# Mutating a nanobody against an Eggerthellaceae FeoA-like protein

The target is a ferrous iron transporter FeoA-like domain-containing protein from Eggerthellaceae, possibly a single domain of it.

Target sequence: MGDEVMVLSEVKKNGVYHVKHLDGSDDLNRHLENLGFVPGESVTVVSRIAGNVIVNVKGSRVALSSELARNIVI

Starting nanobody, numbered sequentially along the chain: QVQLQESGGGLVAAGGSLRLSCAASGNIASIFSVGWYRQAPGKERELVASINSNGATDYADSVKGRFTISRDNAKNTVYLAMASLKPEDTAVYYCAANVPEGPGRFAGISILTQYWGQGTQVTVSS

The two are predicted to dock like this:
């Protein structure tokens, strides 16, 4: 149990965050890693709309649902 | 395959209002969301407001309560109504559309391509 766990779905401000680790299933984690969500990688939150987060990571713009963004610890 | 054209910019006194329009053409059914951005001289382009295909909206803190983004689906146009304008709002305003690239492996993850308009100048005099 982490006392200060923050997940990408919980961010309140746009800006730059850094990935700590992934908490999803093996298949989901592998897919997210292939998109660039790896420990230490910068993730720039561009927009947060109705539970969706739009981010820039590794030169790609990615929309994530809240359900999937909760698996990305920052 | 999405084209965007902004209009409605101009010179306005502080405290005044303007409404910007972003007319979309091409494969507009594919648009996930539309955002209004602004860039003042010497500053980075920043998102000021966005609206997704379901009508949900989000705003930068600096414009909340003063700017309203809306969409007219019959005209394929997104608007930015700007009220209580301040000299700090002076910038070139751009609209941008985010369009998903094909079907993803997971529901809830989409890679987006972003299409931009040419921009419209808003100048707020003090």
């Amino acid at each position: 149990m982490g006392d200060e766990v923050m997940v990408l779905s919980e961010v309140k401000k746009n800006g730059v965050y850094h990935v700590k680790h992934l908490d999803g299933s093996d298949d989901l984690n592998r897919h997210l890693e292939n998109l660039g969500f790896v420990p230490g990688e910068s993730v720039t939150v561009v927009s947060r709309i109705a539970g969706n987060v739009i981010v820039n990571v590794k030169g790609s713009r990615v929309a994530l649902s809240s359900e999937l963004a909760r698996n990305i610890v920052i | 395959q999405v084209q965007l054209q902004e209009s409605g910019g101009g010179l306005v006194a502080a405290g005044g209002s303007l409404r910007l329009s972003c007319a979309a053409s091409g494969n507009i059914a594919s648009i996930f969301s539309v955002g209004w951005y602004r860039q003042a001289p010497g500053k980075e382009r920043e998102l000021v407001a966005s609206i997704n295909s379901n009508g949900a909206t989000d705003y930068a803190d600096s414009v909340k309560g003063r700017f309203t983004i809306s969409r007219d689906n019959a005209k394929n146009t997104v608007y930015l109504a700007m009220a209580s304008l301040k000299p700090e709002d002076t910038a070139v305003y751009y609209c941008a559309a985010n369009v998903p690239e094909g079907p993803g492996r997971f529901a809830g993850i989409s890679i987006l391509t972003q299409y931009w308009g040419q921009g419209t100048q808003v100048t707020v005099s003090s």

Every structure and binding outcome here comes from computation, and none has been measured.

## Leu112Glu

In mutant Leu112Glu, predicted target binding is greatly diminished. Leu112, in the binder's CDR3, lies against the target's strand residues Ile54, Arg61 and Ala63 and forms a backbone hydrogen bond with Arg61. With glutamate, no reliable complex emerges. An acid could in principle pair with the arginine, but placing a charge on this largely nonpolar patch probably costs more. The starting design remains the baseline.

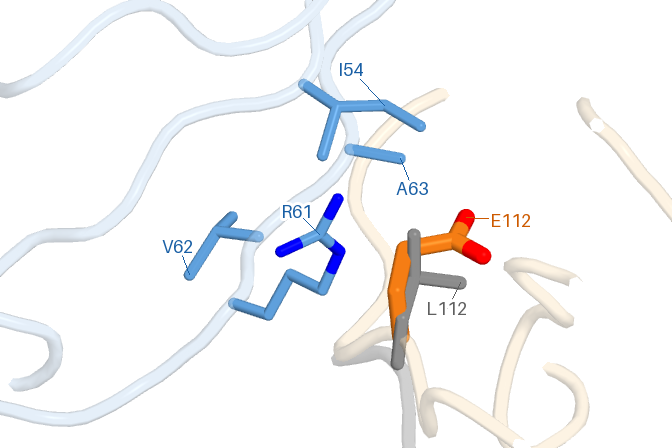
Leu112Glu beside target Ile54, Arg61 and Ala63, with the old side chain in gray, the new one in orange and target residues in blue. These views use one predicted model apiece and draw its polar contacts as dashes; some don't hold up in repeat predictions, and the text doesn't count them.

## Ile109Ala

Once Ile109Ala is introduced, the predicted interaction with the target weakens. Ile109 of CDR3 nestles against the target's Leu64 and Leu68, where a strand and a helix meet. The alanine mutant cannot be placed with confidence, likely because a methyl group covers too little of these leucines. Isoleucine stays.

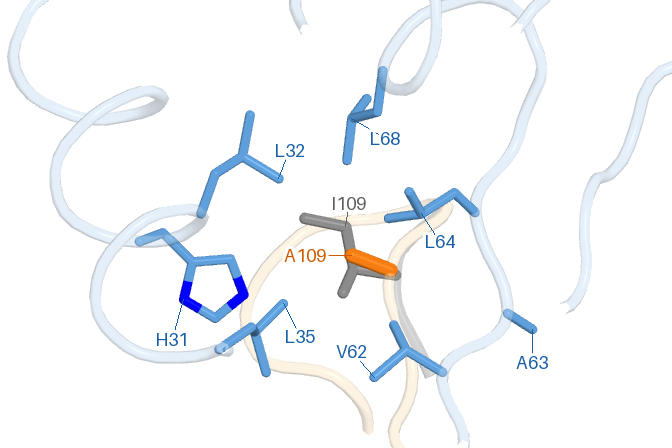
Ile109Ala near target Leu32, Leu64 and Leu68.

## Phe106Tyr + Gly108Ser

Our calculations indicate that Phe106Tyr + Gly108Ser disfavors complex formation. In the baseline, Phe106 rests on the target's helical Asp27, Leu28 and His31, while Gly108 makes a backbone hydrogen bond with target Ser65. The mutant's binding position is uncertain. Either the added ring hydroxyl or the loss of glycine's backbone freedom could be responsible, and both mutations are dropped.

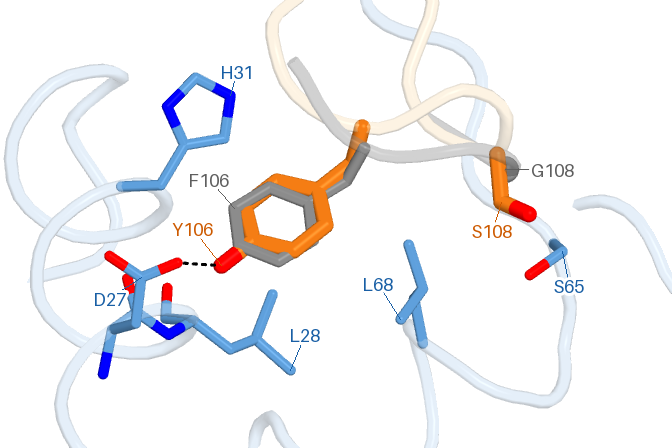
Phe106Tyr + Gly108Ser with target Asp27, Leu28, His31 and Ser65.

## Phe106Ser

Here's what Phe106Ser does to this binder: it lowers predicted affinity. The ring that covers target Asp27, Leu28 and His31 gives way to a small polar group, and no dependable binding mode is found. This helix face seems to need a broad side chain across it. The baseline is unchanged.

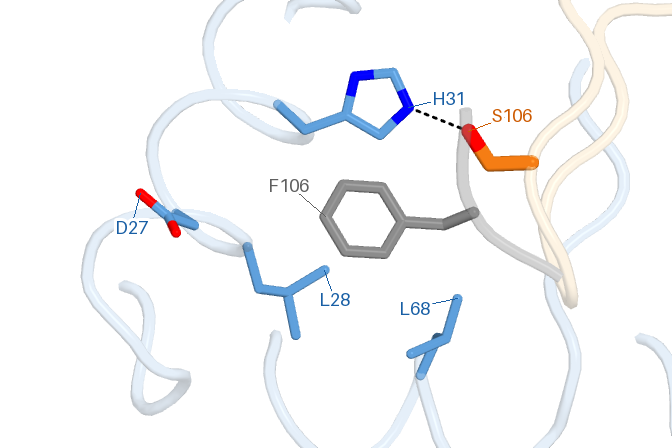
Phe106Ser facing target Asp27, Leu28 and His31.

## Gly108Ala + Ile109Leu + Leu112Lys

Put simply, Gly108Ala + Ile109Leu + Leu112Lys is expected to make this binder stick far less tightly. It alters the residues that meet target Ser65, the Leu64/Leu68 pair and the Ile54/Arg61/Ala63 patch, respectively, and yields no convincing complex. Lysine is a plausible culprit, bringing positive charge to a greasy site beside an arginine, but its effect is not isolated. None of these mutations is kept.

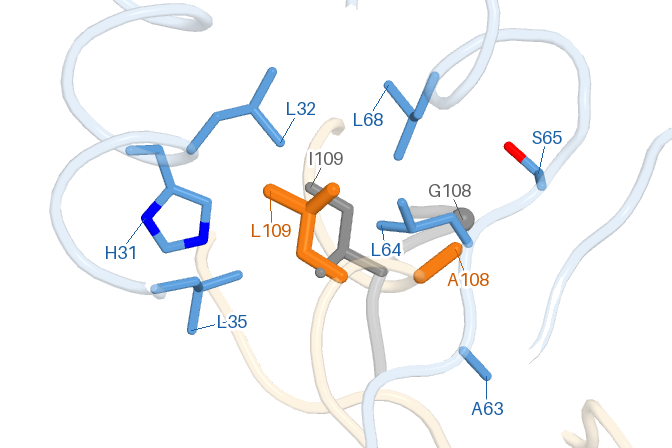
The Gly108Ala and Ile109Leu mutations near target Leu64, Ser65 and Leu68.

## Gly108Val + Ile109Lys

For mutant Gly108Val + Ile109Lys, modelled target binding is sharply diminished. Neither the backbone bond to target Ser65 nor the packing against Leu64 and Leu68 can be assessed, because the mutant has no well-defined position. Valine may restrict the binder's loop, and lysine would carry a charge in among the leucines. The starting design is still the baseline.

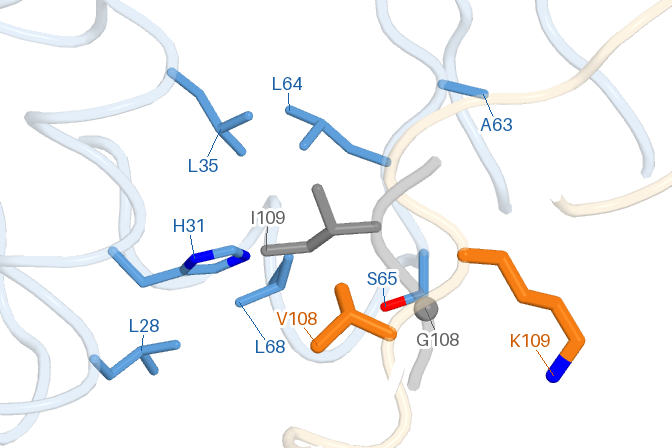
Gly108Val + Ile109Lys near target Leu64, Ser65 and Leu68.

## Ala107Pro + Ser110Thr

Once Ala107Pro + Ser110Thr is introduced, the computed interaction strengthens. Proline only grazes target Leu68, as alanine does, and threonine preserves serine's backbone hydrogen bond with target Ala63. The new contact comes from the binder's Ile109, which now also reaches target Leu32. Proline limits backbone motion and threonine suits an extended strand, so together they may hold CDR3 in a better shape. This mutant becomes the baseline.

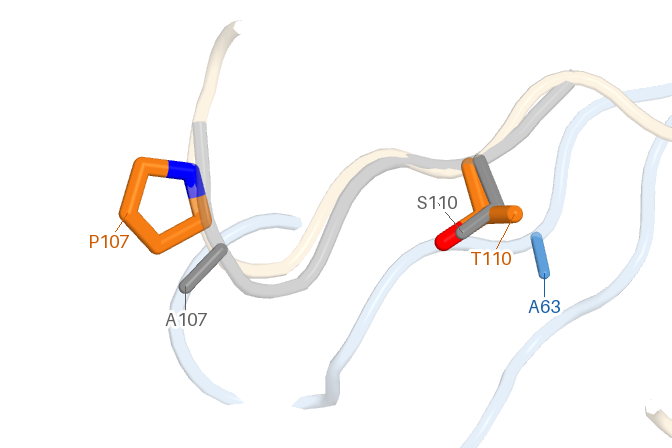
Ala107Pro + Ser110Thr, with target Ala63.

## Gly104Pro

Our calculations indicate that Gly104Pro favors complex formation. Neither glycine nor proline at this CDR3 position makes lasting contact with the target. Further along the loop, however, Ile111 picks up target Val62 and Gln114 settles against target Arg61. The benefit is probably indirect, with a stiffer loop presenting its binding segment more consistently. Pro104 joins the baseline.

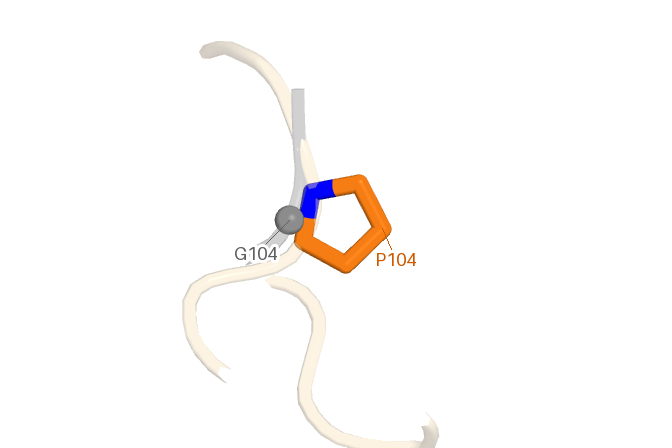
Gly104Pro, with no target residue near enough to appear.

## Phe106Tyr

Here's what Phe106Tyr does on its own: it keeps predicted affinity about the same. Phe106 by now touches target Leu68 as well as Asp27, Leu28 and His31, and tyrosine meets the same residues. The ring appears to do the work. This casts suspicion on Gly108Ser in the earlier pairing, although the loop has changed since. The baseline keeps phenylalanine.

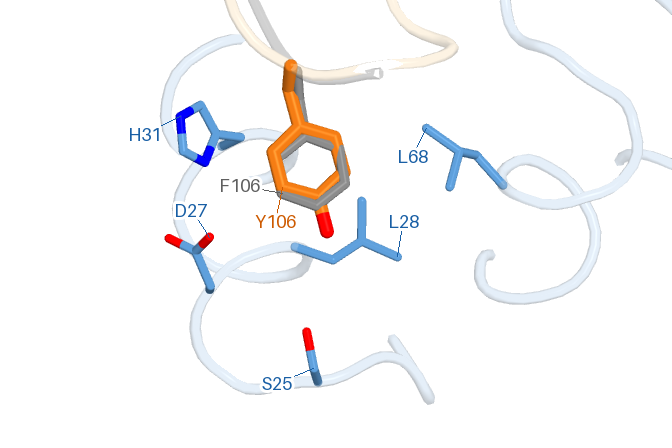
Phe106Tyr against target Asp27, Leu28, His31 and Leu68.

## Asp58Asn

Put simply, Asp58Asn is predicted to leave this binder sticking about as tightly as before. Asp58 in CDR2 only brushes target Arg48, whereas asparagine forms a hydrogen bond to that residue's backbone. Such a bond may do little more than replace one with water, which would explain the lack of gain. Asp58 stays.

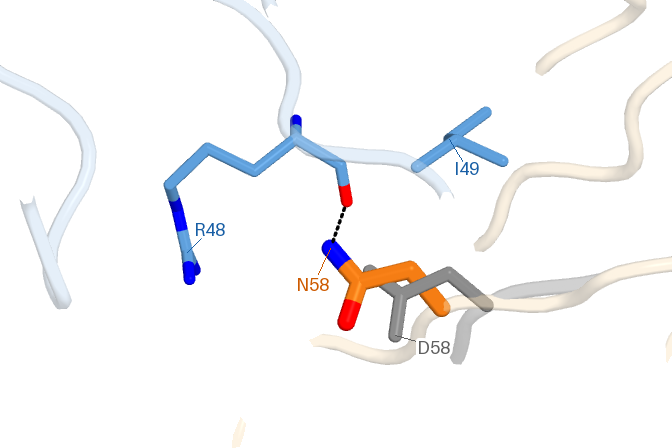
Asp58Asn beside target Arg48 and Ile49.

## Ile109Trp + Thr110Asp

In mutant Ile109Trp + Thr110Asp, predicted target binding is greatly diminished. The baseline fits Ile109 among target Leu32, Leu64 and Leu68 and pairs the Thr110 backbone with target Ala63, but the mutant gives no trustworthy complex. Tryptophan may be too large for the space, and aspartate is a poor strand former. Their effects cannot be separated, and both are discarded.

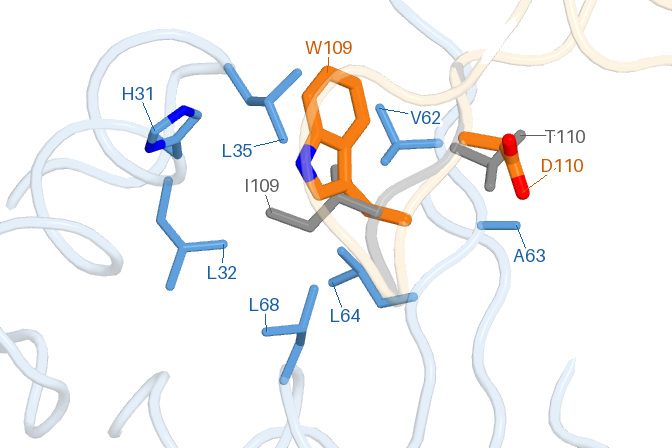
Ile109Trp + Thr110Asp near target Leu32, Ala63, Leu64 and Leu68.

## Asn98Arg + Leu112Met

Once Asn98Arg + Leu112Met is introduced, the modelled interaction weakens drastically. In CDR3, Asn98 sits at the fringe of target Ile54 and Arg61, and Leu112 lies directly on them. The mutant cannot be positioned reliably. Methionine is a mild substitute for leucine, so the likelier problem is a bulky positive side chain next to the target's own arginine. The baseline stands.

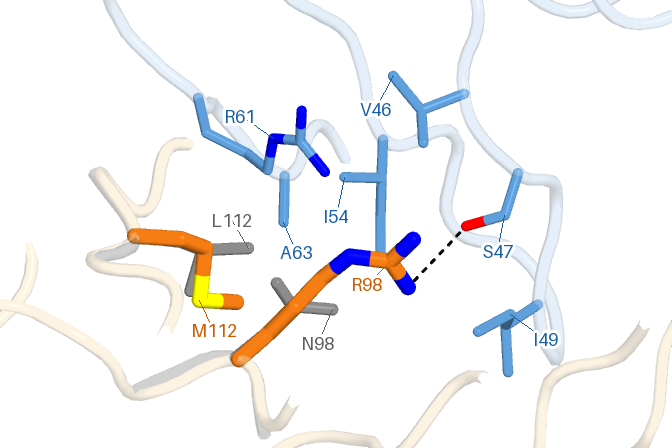
Asn98Arg + Leu112Met near target Ile54, Arg61 and Ala63.

## Asn98Asp

Our calculations indicate that Asn98Asp favors complex formation. Asparagine makes only glancing contact with target Ile54 and Arg61, while the similarly sized aspartate forms a salt bridge with Arg61. The binder's framework residue Tyr37 also gains a hydrogen bond to that arginine. Charge complementarity is the natural explanation, and it fits the loss seen with the Arg98 mutant. Asp98 is carried forward.

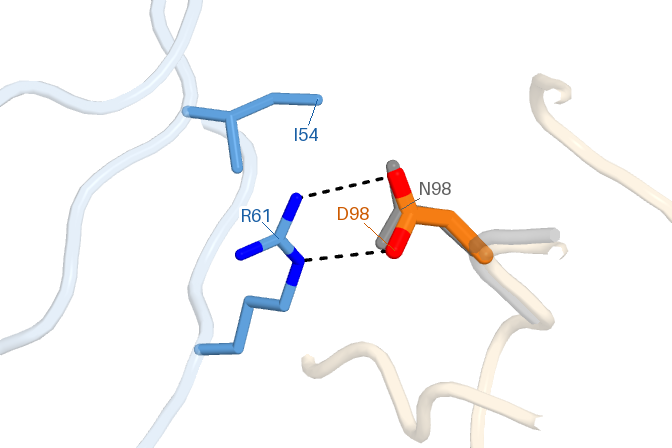
Asn98Asp beside target Ile54 and Arg61.

## Ser50Gly + Phe106Leu + Gly108Asn

Here's what Ser50Gly + Phe106Leu + Gly108Asn does to this binder: it lowers computed affinity. Ser50 in CDR2 skims target Ser47 and Ile49, and glycine skims only Ile49. Leu106 keeps target His31 but loses Asp27, Leu28 and Leu68. Asn108 retains the backbone bond to target Ser65 and adds packing against Ser65 and Leu68, while Ile109 reaches target Leu35. Losing the ring may outweigh these gains, though no mutation is tested alone. The baseline is unchanged.

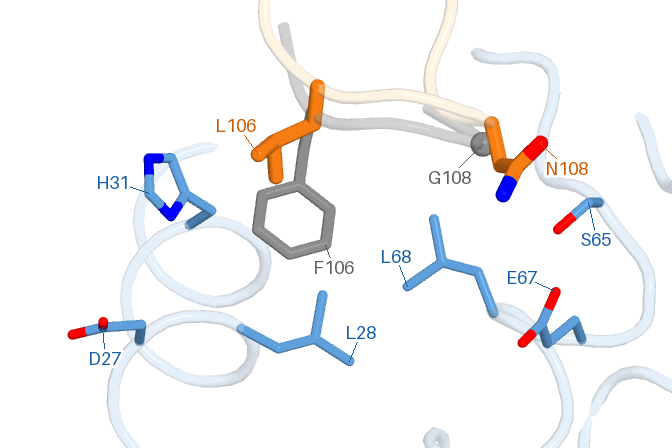
The Phe106Leu and Gly108Asn mutations with target Asp27, Leu28, His31, Ser65 and Leu68.

## Asp58Ser + Leu112Met

Put simply, Asp58Ser + Leu112Met is expected to make this binder stick much as before. Ser58 turns a faint contact with target Arg48 into a hydrogen bond to its backbone, and also leans on target Ile49. Met112 keeps target Ile54, Ala63 and the backbone bond to Arg61, but no longer packs against that arginine. Asp98 now does so, and Ile111 loses target Val62.

Methionine thus seems tolerable, which points further to Arg98 in the earlier pairing. Neither mutation is adopted.

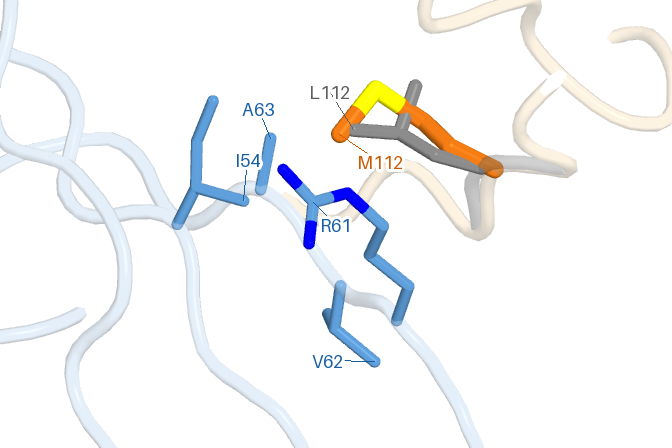
The Leu112Met mutation over target Ile54, Arg61 and Ala63.

## Asn52Ser + Asn54Gly + Phe106Tyr

For mutant Asn52Ser + Asn54Gly + Phe106Tyr, predicted target binding is enhanced. In CDR2, Ser52 rests on target Ile49 just as asparagine does, and binder position 54 still has no consistent contact. Tyr106 covers the same target residues as phenylalanine. Elsewhere, the binder's Ala56 gains target Ala50, while Ile111 loses target Val62.

Since Phe106Tyr alone is roughly neutral on an earlier baseline, the smaller CDR2 residues may be letting that loop settle closer to the target. All three mutations enter the baseline.

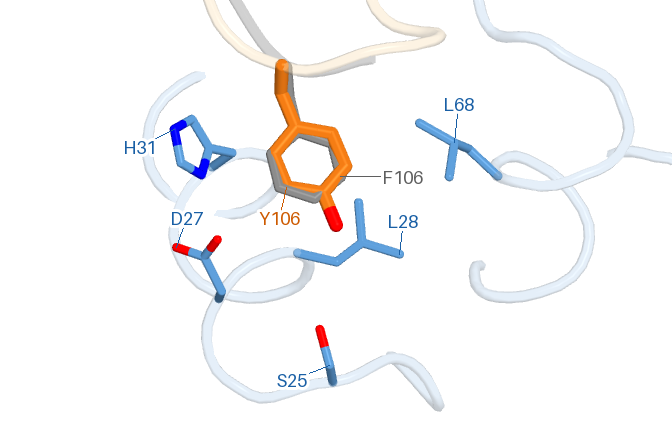
The Phe106Tyr mutation against target Asp27, Leu28, His31 and Leu68.

## Ile109Val

Once Ile109Val is introduced, the predicted interaction persists essentially unaltered. Valine holds on to target Leu64 and Leu68 but falls short of Leu32. Unlike alanine, it apparently retains enough branched nonpolar bulk, and the Leu32 contact looks dispensable. The baseline keeps isoleucine.

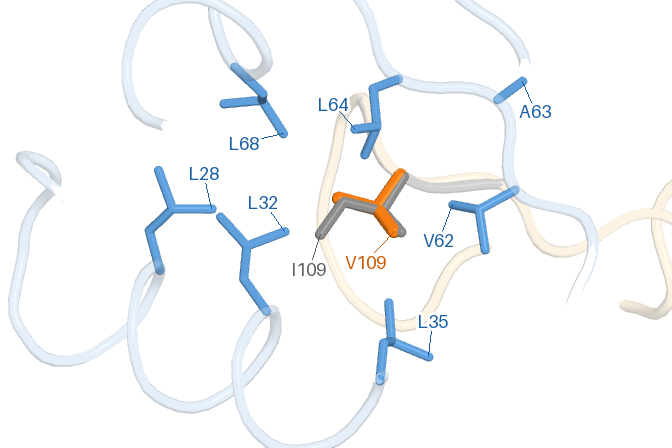
Ile109Val among target Leu32, Leu64 and Leu68.

## Ile51Trp

Our calculations indicate that Ile51Trp disfavors complex formation. Both side chains at this CDR2 position have only marginal contact with target Ile49, so the contacts do not explain the loss. Position 51 usually points into a nanobody's core, where tryptophan could distort the loop. Isoleucine stays.

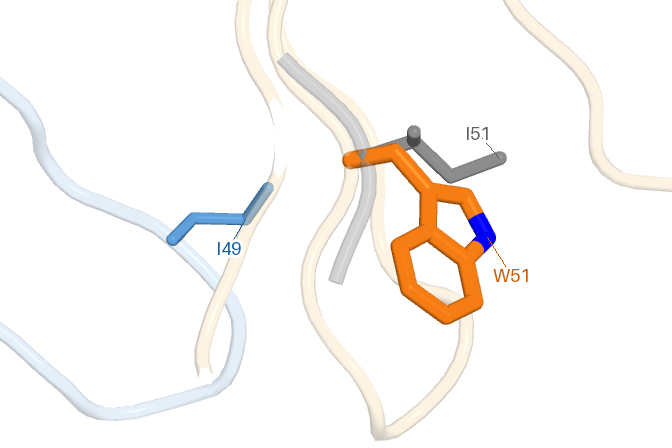
Ile51Trp near target Ile49.

## The resulting design

The best design overall carries Asn52Ser + Asn54Gly + Asn98Asp + Gly104Pro + Phe106Tyr + Ala107Pro + Ser110Thr. It is predicted to bind far better than the starting nanobody, with a confidently modelled interface.

Final sequence: QVQLQESGGGLVAAGGSLRLSCAASGNIASIFSVGWYRQAPGKERELVASISSGGATDYADSVKGRFTISRDNAKNTVYLAMASLKPEDTAVYYCAADVPEGPPRYPGITILTQYWGQGTQVTVSS

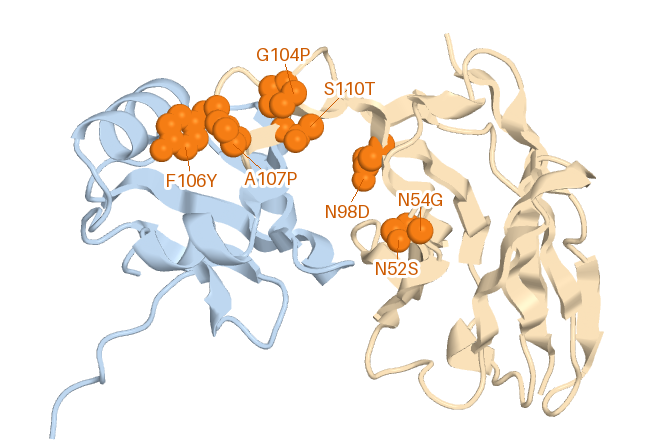
The whole final complex, with the target in pale blue, the binder in pale orange and side chains that differ from the start as orange spheres.

## What this target wants from a binder

The predictions favor a CDR3 that runs along a target strand, with binder residues 108, 110 and 112 making backbone hydrogen bonds to target Ser65, Ala63 and Arg61. Glycine at 108 is the safest choice, since every mutant replacing it fares worse, though always alongside other mutations. Proline at 104 helps, as does the combination of Pro107 and Thr110, probably by shaping the loop.

Nonpolar side chains flank this pairing. Position 106 favors an aromatic ring, phenylalanine or tyrosine, over target Asp27, Leu28, His31 and Leu68. Position 109 suits isoleucine or valine against target Leu64 and Leu68, and Ile111 covers target Leu35. Position 112 suits leucine, or apparently methionine, over target Ile54 and Ala63. Target Arg61 is best met by aspartate at binder position 98, supported by Tyr37.

Around the edges, the binder's Phe32 meets target Asn52 and Ala63, and its Leu47 meets target Ser47. The favored CDR2 has small residues at 52 and 54, with Ser52 and Ala56 resting on target Ile49 and Ala50. An extra hydrogen bond from position 58 brings no clear predicted gain.

The predictions argue against serine at 106, alanine at 109, glutamate at 112 and tryptophan at 51. On the weaker evidence of combined mutations, they also discourage leucine at 106, lysine or tryptophan at 109, aspartate at 110, and positive charge at 98 or 112, next to the target's Arg61.